User: The target is a group 1 glycosyl transferase from Cyanophyceae, possibly just one domain of it, and the binder is a nanobody.

Target sequence: MKIAQVAPLWERVPPPSYGGIELVVSHLTDELVRRGHEVTLFASGDSQTLADLKAVYPLALRLDKYVQDYAGYETLELSQVYQHAAEFDIIHSHVGITAKQFINKLSKATFI

Starting nanobody: EVQLVESGGGLVQPGGSLRLSCVGSGRTSDISMMGWYRQAPGQEPEFLARINTYGLTYYADSVKGRFTISRDLAKSTVYLQMDYLKPEDTAVYYCNARTAYSFEKAWGQGTQVTVSS

Computed backbone of the complex, before any changes:
């Protein structure tokens, strides 16, 4: 299957030390690749993955002290997912989708 | 933009080996993944192997154990070592490259591999 994994941008995937959701995303993403799925990971550009990485920012947002609009970058990431939604059979979002226009335009199965 | 040139194809006997090279030029610093595909006449393209900038590799089951992908980051070059070649490996072999910041893929023009007695 063609699978999109959508991660938060605060921390890279996998996180450098401790991580909740980012560590779970890392293990799941790589396991899906090992099972033969075509996986795209949307995450910060410093992430390390077996999947095809797509990023809207080159670093985890935590690392850039000049970034103040974290929700803006997450919205940009979700917009990229939306623009390419037809390329995926399943979209697994670990980022909340709060706007109805994104949900209505994501015609694929979405898991939060 | 990134341009890719494959080389190293040719005619080889069954059981033989070849090493393919793919040299990137242009904006190669943005490359996050490089890979190899092949297409035989009348067939769909087949994924073979890929490698990211961290050295993590992935192989199709059809070539696992016989093909090895590797890279030289300083030269923006990826290699495909092909061992124990079979007539079924006869195809045009293509290199591609991807970046994390675009959905566009760069493709080479391909190199012919022919495995025949």
């Amino acid at each position: 299957m063609k699978i999109a994994q959508v991660a938060p941008l605060w921390e890279r995937v996998p996180p450098p030390s401790y991580g909740g959701i980012e560590l779970v995303v890392s293990h799941l993403t790589d396991e899906l690749v090992r099972r033969g799925h075509e996986v795209t990971l949307f995450a910060s550009g410093d992430s390390q993955t077996l999947a095809d990485l797509k990023a809207v920012y080159p670093l985890a947002l935590r690392l850039d002290k000049y970034v103040q609009d974290y929700a803006g970058y997450e919205t940009l990431e979700l917009s990229q997912v939306y623009q390419h939604a037809a390329e995926f059979d399943i979209i697994h979002s670990h980022v909340g989708i709060t706007a109805k226009q994104f949900i209505n335009k994501l015609s694929k199965a979405t898991f939060i | 933009e990134v341009q890719l040139v494959e080389s190293g194809g040719g005619l080889v006997q069954p059981g033989g080996s070849l090493r393919l090279s793919c040299v990137g030029s242009g904006r190669t610093s943005d490359i996050s993944m490089m890979g190899w595909y092949r297409q035989a006449p009348g067939q769909e393209p087949e994924f073979l192997a890929r490698i990211n900038t961290y050295g993590l590799t992935y192989y199709a089951d059809s070539v696992k154990g016989r093909f090895t992908i590797s890279r030289d980051l300083a030269k923006s070059t990826v290699y495909l070592q092909m061992d124990y070649l079979k007539p079924e490996d006869t195809a045009v072999y293509y290199c591609n490259a991807r970046t994390a910041y675009s959905f566009e893929k760069a493709w080479g023009q391909g190199t012919q591999v022919t495995v025949s007695s």

Where does the nanobody sit?

Reply: Mainly along the target's loop and strand from Gln48 to Pro58. CDR2 meets target Gln48 to Leu50 and helical Val33, while CDR3 follows the strand from Asp52 and reaches Phe42 and His84. Numbering is sequential along each chain, not an antibody scheme. Every structure and binding effect here is a computed prediction, not a measurement.

User: In the first round, is Tyr101His in CDR3 a gain or a loss for binding?

Reply: A predicted loss. Binder Tyr101 rests against target Ala55 and Pro58, whereas histidine only grazes Ala55. The smaller, more polar ring probably covers this nonpolar patch less well. Tyrosine stays.

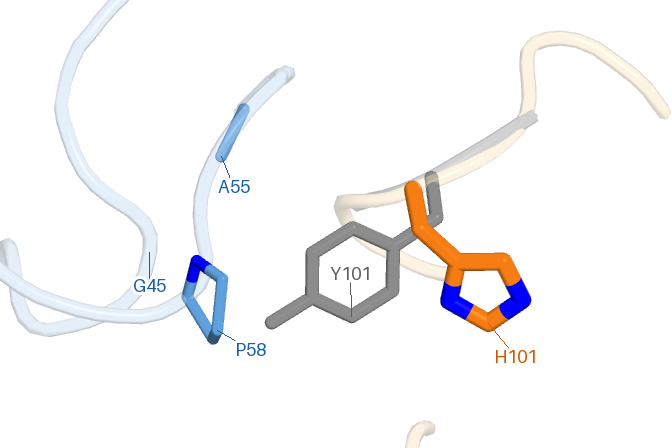
Tyr101His near target Gly45, Ala55 and Pro58, with the old side chain gray, the new one orange and target residues blue. In every panel, a dashed line is a polar contact in that particular model; some don't hold up in repeat predictions, and the text doesn't count them.

User: Could Tyr54Arg in CDR2 cost the binder some grip?

Reply: No, the modelled grip stays about as before. Both side chains lie against target Gln48, suggesting that arginine's long chain can stand in for the ring. With nothing gained, Tyr54 remains.

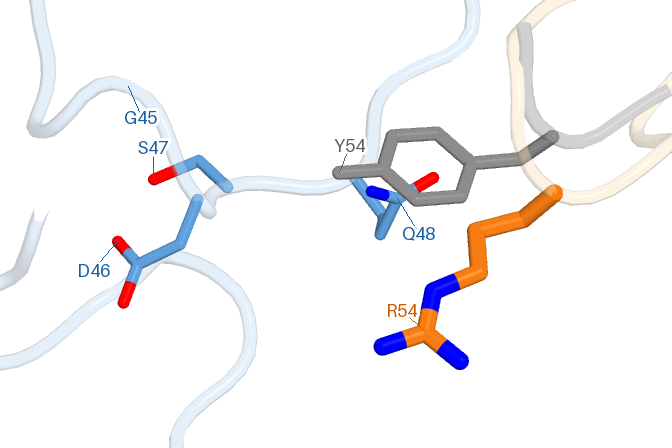
Tyr54Arg beside target Gly45, Asp46, Ser47 and Gln48.

User: Does Thr99Phe in CDR3 improve binding?

Reply: Yes, it is a predicted improvement and becomes the current lead. Either residue hydrogen-bonds through its backbone to target Lys54, and binder Ala100 actually loses its contact with target Leu53. The contacts don't explain the gain; perhaps the ring supports the loop's shape.

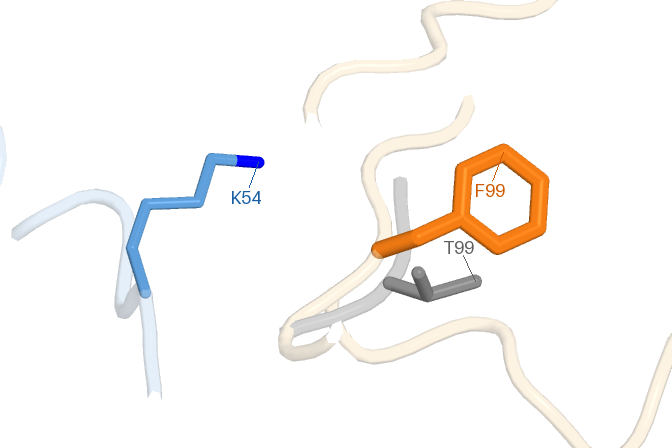
Thr99Phe with target Lys54.

User: If Met33Val/Leu56Ser were the only difference from the current lead, would binding remain the same?

Reply: No, it is computed to fall sharply, so the pair is dropped. In CDR1, Met33 skims target Leu50 and Ala51, while valine touches Asp52. In CDR2, Leu56 leans on target Gln48, while serine contacts Leu50 and hydrogen-bonds to its backbone. Binder Tyr58 trades its hydrogen bond and packing with target Val33 for contact with Gly36, and binder Arg98 stops packing against target Asp52. The binder seems to shift, though neither replacement can be singled out.

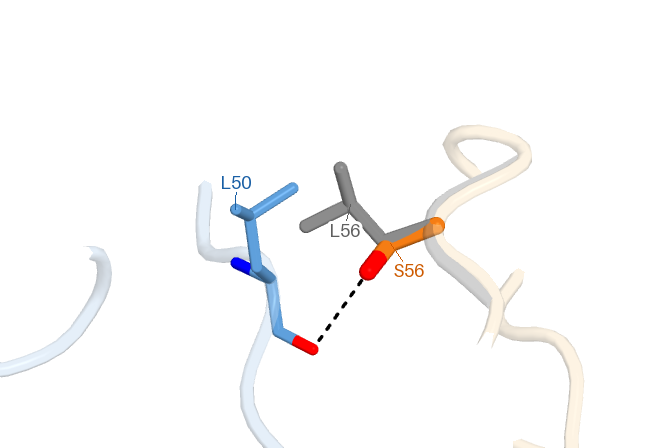
Leu56Ser near target Leu50, with the old binder laid onto the new pose.

User: What is the expected effect of Met33Arg/Asn52Ser?

Reply: It is expected to enhance binding, and both join the current lead. Binder Arg33 settles against target Asp52, replacing methionine's faint contacts with Leu50 and Ala51. In CDR2, Ser52 gives up asparagine's hydrogen bond to the target's Thr49 backbone and finds no lasting partner. A positive side chain beside an aspartate is a plausible benefit, but the credit belongs to the pair.

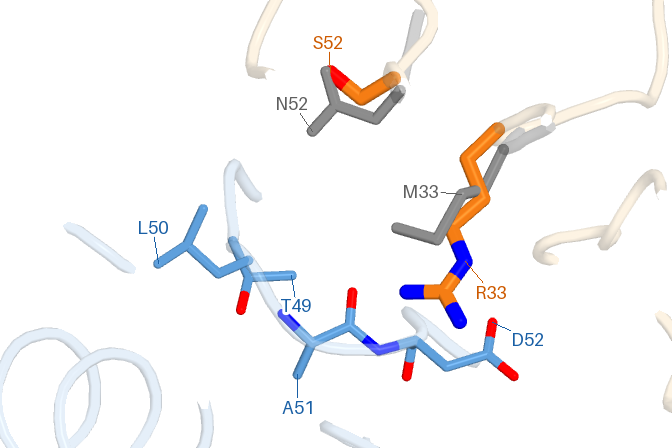
Met33Arg/Asn52Ser along target Thr49, Leu50, Ala51 and Asp52.

User: Is Arg98Ser in CDR3 a gain or a loss?

Reply: A loss, by the prediction, so Arg98 stays. It packs against target Asp52 and forms a salt bridge with it, while serine hardly reaches. Binder Arg33 and Lys105 form salt bridges to Asp52 instead, but nearby positive charge apparently cannot make up for Arg98's particular fit.

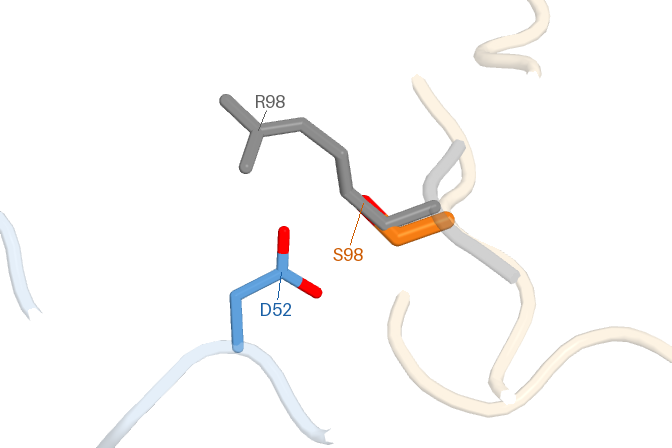
Arg98Ser facing target Asp52.

User: Could Ala100Leu in CDR3 loosen the grip?

Reply: No, the predicted grip tightens, and Leu100 enters the current lead. It keeps alanine's backbone-to-backbone hydrogen bond with target Ala55 and adds packing against Gly45, Leu53 and Ala55. Filling this nonpolar recess seems to outweigh binder Tyr101 losing touch with target Pro58.

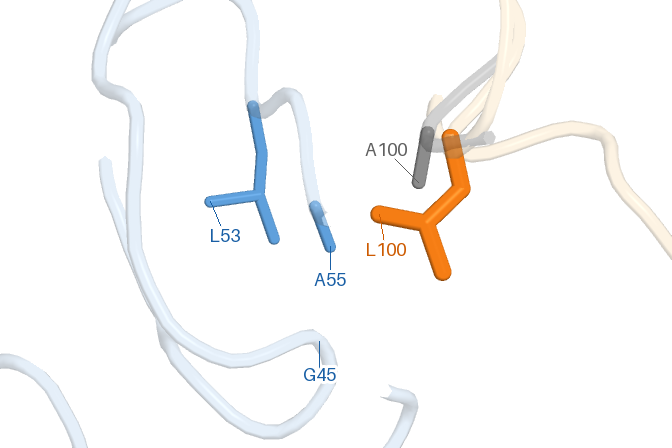
Ala100Leu among target Gly45, Leu53 and Ala55.

User: Does Leu100Lys represent an improvement?

Reply: No, it is a large predicted regression. Lysine keeps the backbone bond to target Ala55 and hydrogen-bonds to the Gly45 backbone, and binder Tyr101 regains target Pro58. But leucine's packing disappears, and a charged tip is probably a poor exchange in such nonpolar surroundings. Leucine stays.

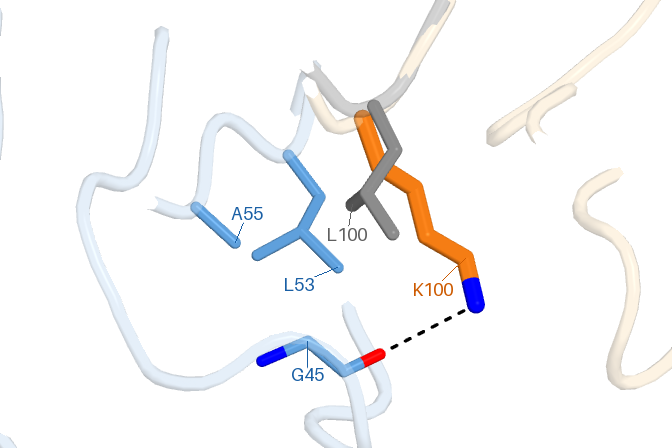
Leu100Lys with target Gly45, Leu53 and Ala55.

User: With Arg98Pro/Tyr101Phe as the only difference, would binding remain the same?

Reply: No, modelled binding drops steeply, and neither is kept. Binder Pro98 touches target Asp52 without a salt bridge, and binder Arg33 switches from packing against that aspartate to pairing with its charge. Phe101 contacts target Pro58 as well as the Ala55 that tyrosine touches. Losing Arg98 is a likely contributor, given the serine result, and proline may distort the loop, but the two replacements aren't separated.

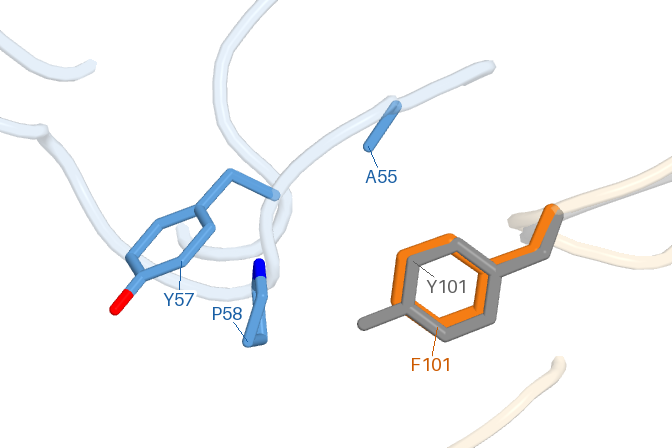
Tyr101Phe beside target Ala55, Tyr57 and Pro58.

User: What should I expect from Tyr54Lys/Leu100Phe?

Reply: The pair is expected to diminish binding and is set aside. In the current lead, binder Tyr54 packs against target Ser47 and Gln48 and hydrogen-bonds to the Thr49 backbone; lysine retains only Gln48. Binder Phe100 keeps the backbone bond to target Ala55 and the contacts with Gly45 and Leu53, but no longer packs against Ala55. Either loss could matter.

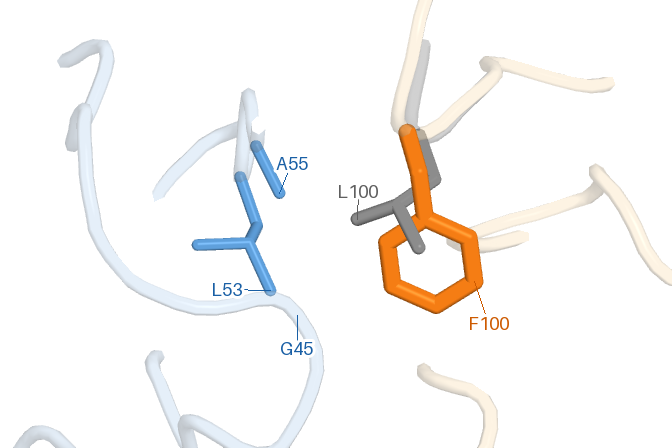
Leu100Phe near target Gly45, Leu53 and Ala55.

User: Is Arg50Leu/Leu100Tyr a gain or a loss?

Reply: A computed loss, leaving the current lead unchanged. In CDR2, Arg50's hydrogen bond to the target's Leu50 backbone gives way to simple packing. Binder Tyr100 keeps its backbone bond but packs only against target Leu53, so a large ring may fit poorly. Binder Arg33 picks up the Leu50 backbone bond and packs on target Ala51, and binder Tyr58 bonds to the target's Arg34 backbone. These evidently don't compensate, and the blame can't be divided.

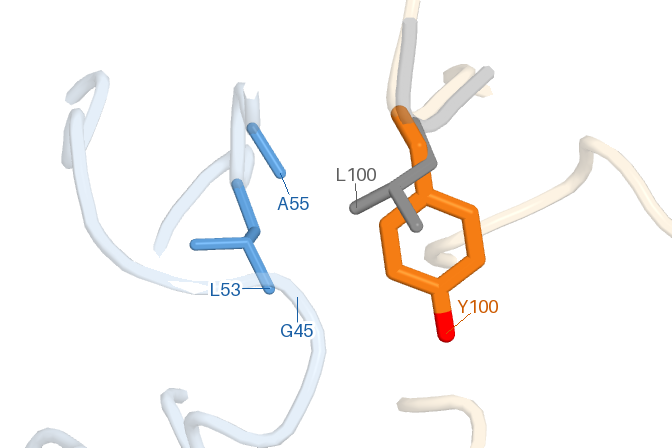
Leu100Tyr near target Gly45, Leu53 and Ala55.

User: Could Tyr54Phe cost some grip?

Reply: No, the predicted grip is essentially unchanged, and tyrosine is retained. Phenylalanine loses the hydrogen bond to target Thr49 and lies against Asp46 and Gln48 instead of Ser47 and Gln48. Together with the arginine result, this suggests a tolerant position whose hydroxyl is dispensable.

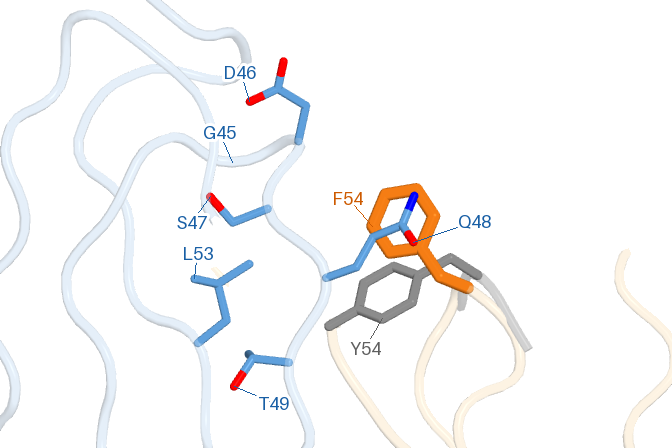
Tyr54Phe by target Asp46, Ser47, Gln48 and Thr49.

User: Does Arg33Phe improve binding?

Reply: No, the prediction is a major regression, so Arg33 remains. In the current lead it hydrogen-bonds to the target's Ala51 backbone and lies against Asp52. Phenylalanine still touches Asp52, but offers neither a hydrogen-bond donor nor a positive charge, which this polar spot appears to favor.

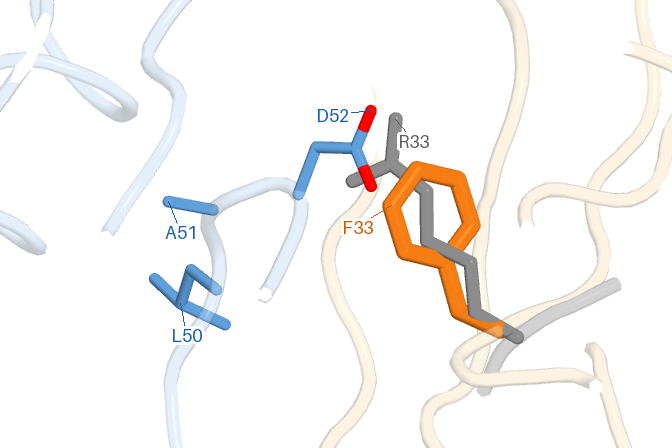
Arg33Phe with target Leu50, Ala51 and Asp52.

User: If Phe99Thr were the only difference, would binding stay the same?

Reply: No, it is predicted to decrease greatly, and Phe99 stays. The backbone hydrogen bond to target Lys54 survives, so again the contacts offer no explanation. The reversal agrees with the earlier gain and suggests the ring works indirectly.

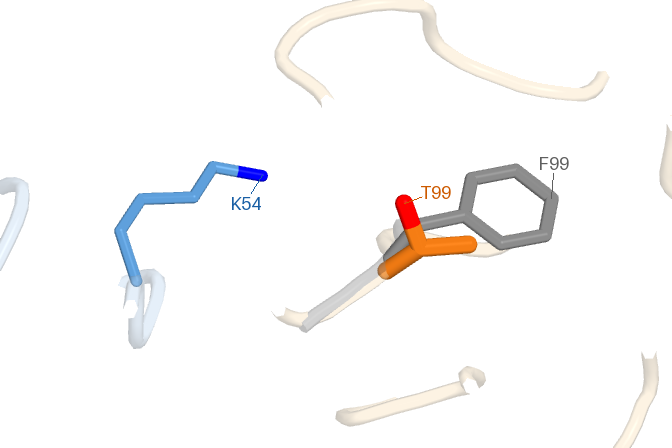
Phe99Thr with target Lys54.

User: What is the expected effect of Leu100Asn?

Reply: It is expected to diminish binding severely and is discarded. The complex can't be placed reliably, so there are no new contacts to trust. Asparagine is close to leucine in size but polar, which suggests that the recess at target Gly45, Leu53 and Ala55 needs nonpolar character as well as bulk.

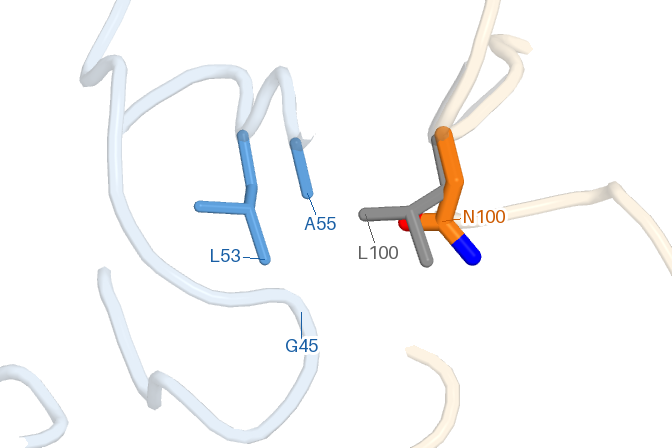
Leu100Asn near target Gly45, Leu53 and Ala55.

User: Is Leu56Tyr a gain or a loss?

Reply: A heavy predicted loss, so Leu56 is kept. In this design both side chains pack against target Thr49 and Leu50, leaving the drop unexplained by contacts. A long, flat ring may simply fit less comfortably than leucine.

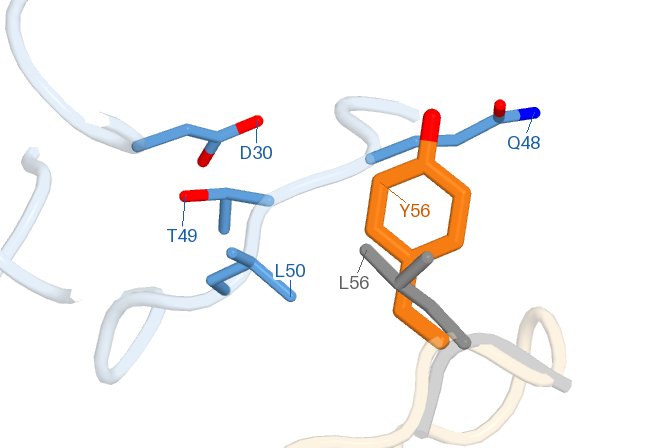
Leu56Tyr near target Asp30, Gln48, Thr49 and Leu50.

User: Could Phe99Ile weaken the grip?

Reply: Yes, the modelled grip loosens greatly, and phenylalanine stays. No dependable binding arrangement emerges, so the fate of the backbone bond to target Lys54 is unknown. Being hydrophobic is apparently not enough. Isoleucine and threonine both branch next to the backbone and lack a ring, and either feature could be the trouble.

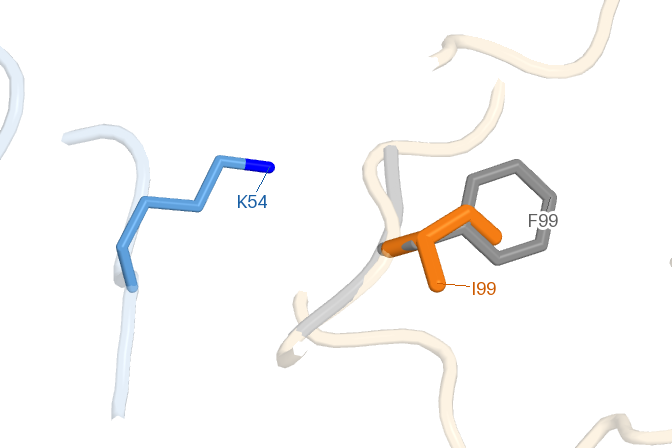
Phe99Ile with target Lys54.

User: Does Ser102Ile in CDR3 represent an improvement?

Reply: No, predicted binding is neither better nor worse, and serine remains. Both residues hydrogen-bond to target Lys54 through their backbone, which probably explains why the side chain matters little. Binder Tyr101 gains a backbone hydrogen bond to target Gln80 without evident benefit.

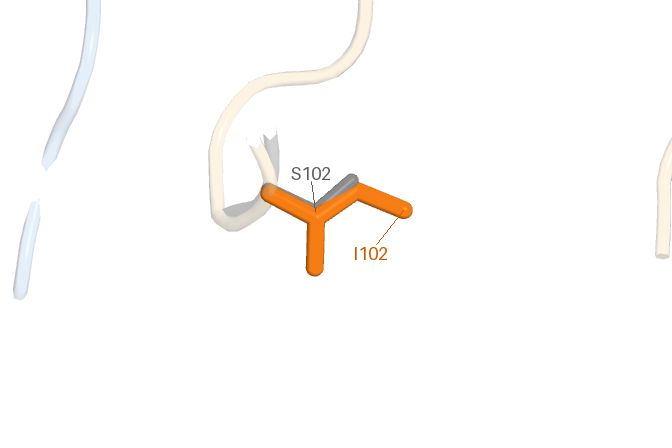
Ser102Ile, with no target residue close enough to be drawn.

User: With only Arg33Pro changed, would binding remain the same?

Reply: No, it is computed to decrease substantially, so arginine stays. Proline touches target Asp52 but loses the hydrogen bond to the Ala51 backbone. As with phenylalanine, contact without a donor or charge seems insufficient, and proline may also constrain CDR1.

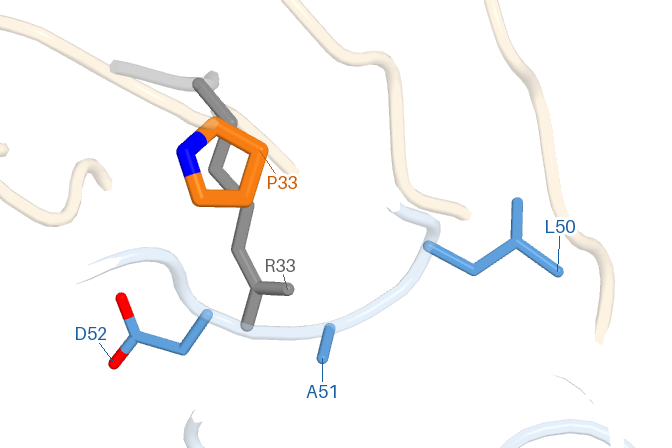
Arg33Pro with target Leu50, Ala51 and Asp52.

User: Which design comes out best overall?

Reply: The one carrying Met33Arg/Asn52Ser/Thr99Phe/Ala100Leu. It is predicted to bind far better than the starting nanobody, with a confidently modelled interface.

Final nanobody: EVQLVESGGGLVQPGGSLRLSCVGSGRTSDISRMGWYRQAPGQEPEFLARISTYGLTYYADSVKGRFTISRDLAKSTVYLQMDYLKPEDTAVYYCNARFLYSFEKAWGQGTQVTVSS

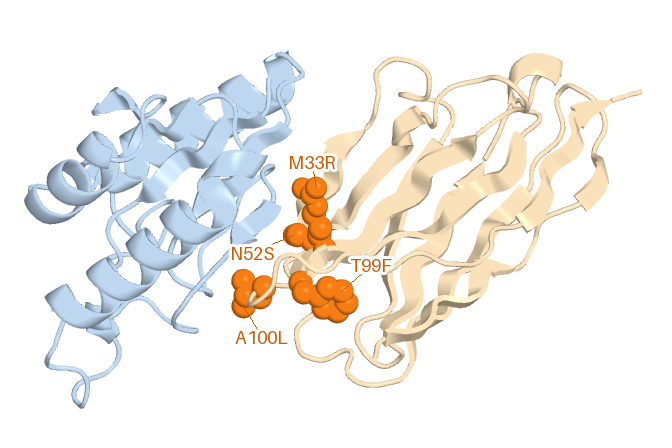
The whole final complex, with the target pale blue, the binder pale orange and side chains that differ from the start as orange spheres.

User: What does this target want from a binder?

Reply: The predictions favor a CDR3 that holds target Lys54 and Ala55 through backbone hydrogen bonds from binder positions 99, 100 and 102. They favor leucine at 100 to fill the recess at target Gly45, Leu53 and Ala55, phenylalanine at 99 for reasons the contacts don't reveal, and tyrosine over histidine at 101. Around target Ala51 and Asp52, they favor arginine at both binder positions 33 and 98.

In CDR2, Leu56 suits target Thr49 and Leu50, while binder Arg50 and Tyr58 bond to the backbones of target Leu50 and Val33. Binder Phe103 lies against target Phe42, Lys54, His84 and Phe88. Those three binder residues are never replaced singly, so their importance is inferred from contacts. Binder positions 54 and 102 look tolerant.

The predictions disfavor lysine or asparagine at 100, threonine or isoleucine at 99, tyrosine at 56, and giving up either arginine near target Asp52. Aromatic rings at 100 also look unpromising, though they appear only in paired replacements.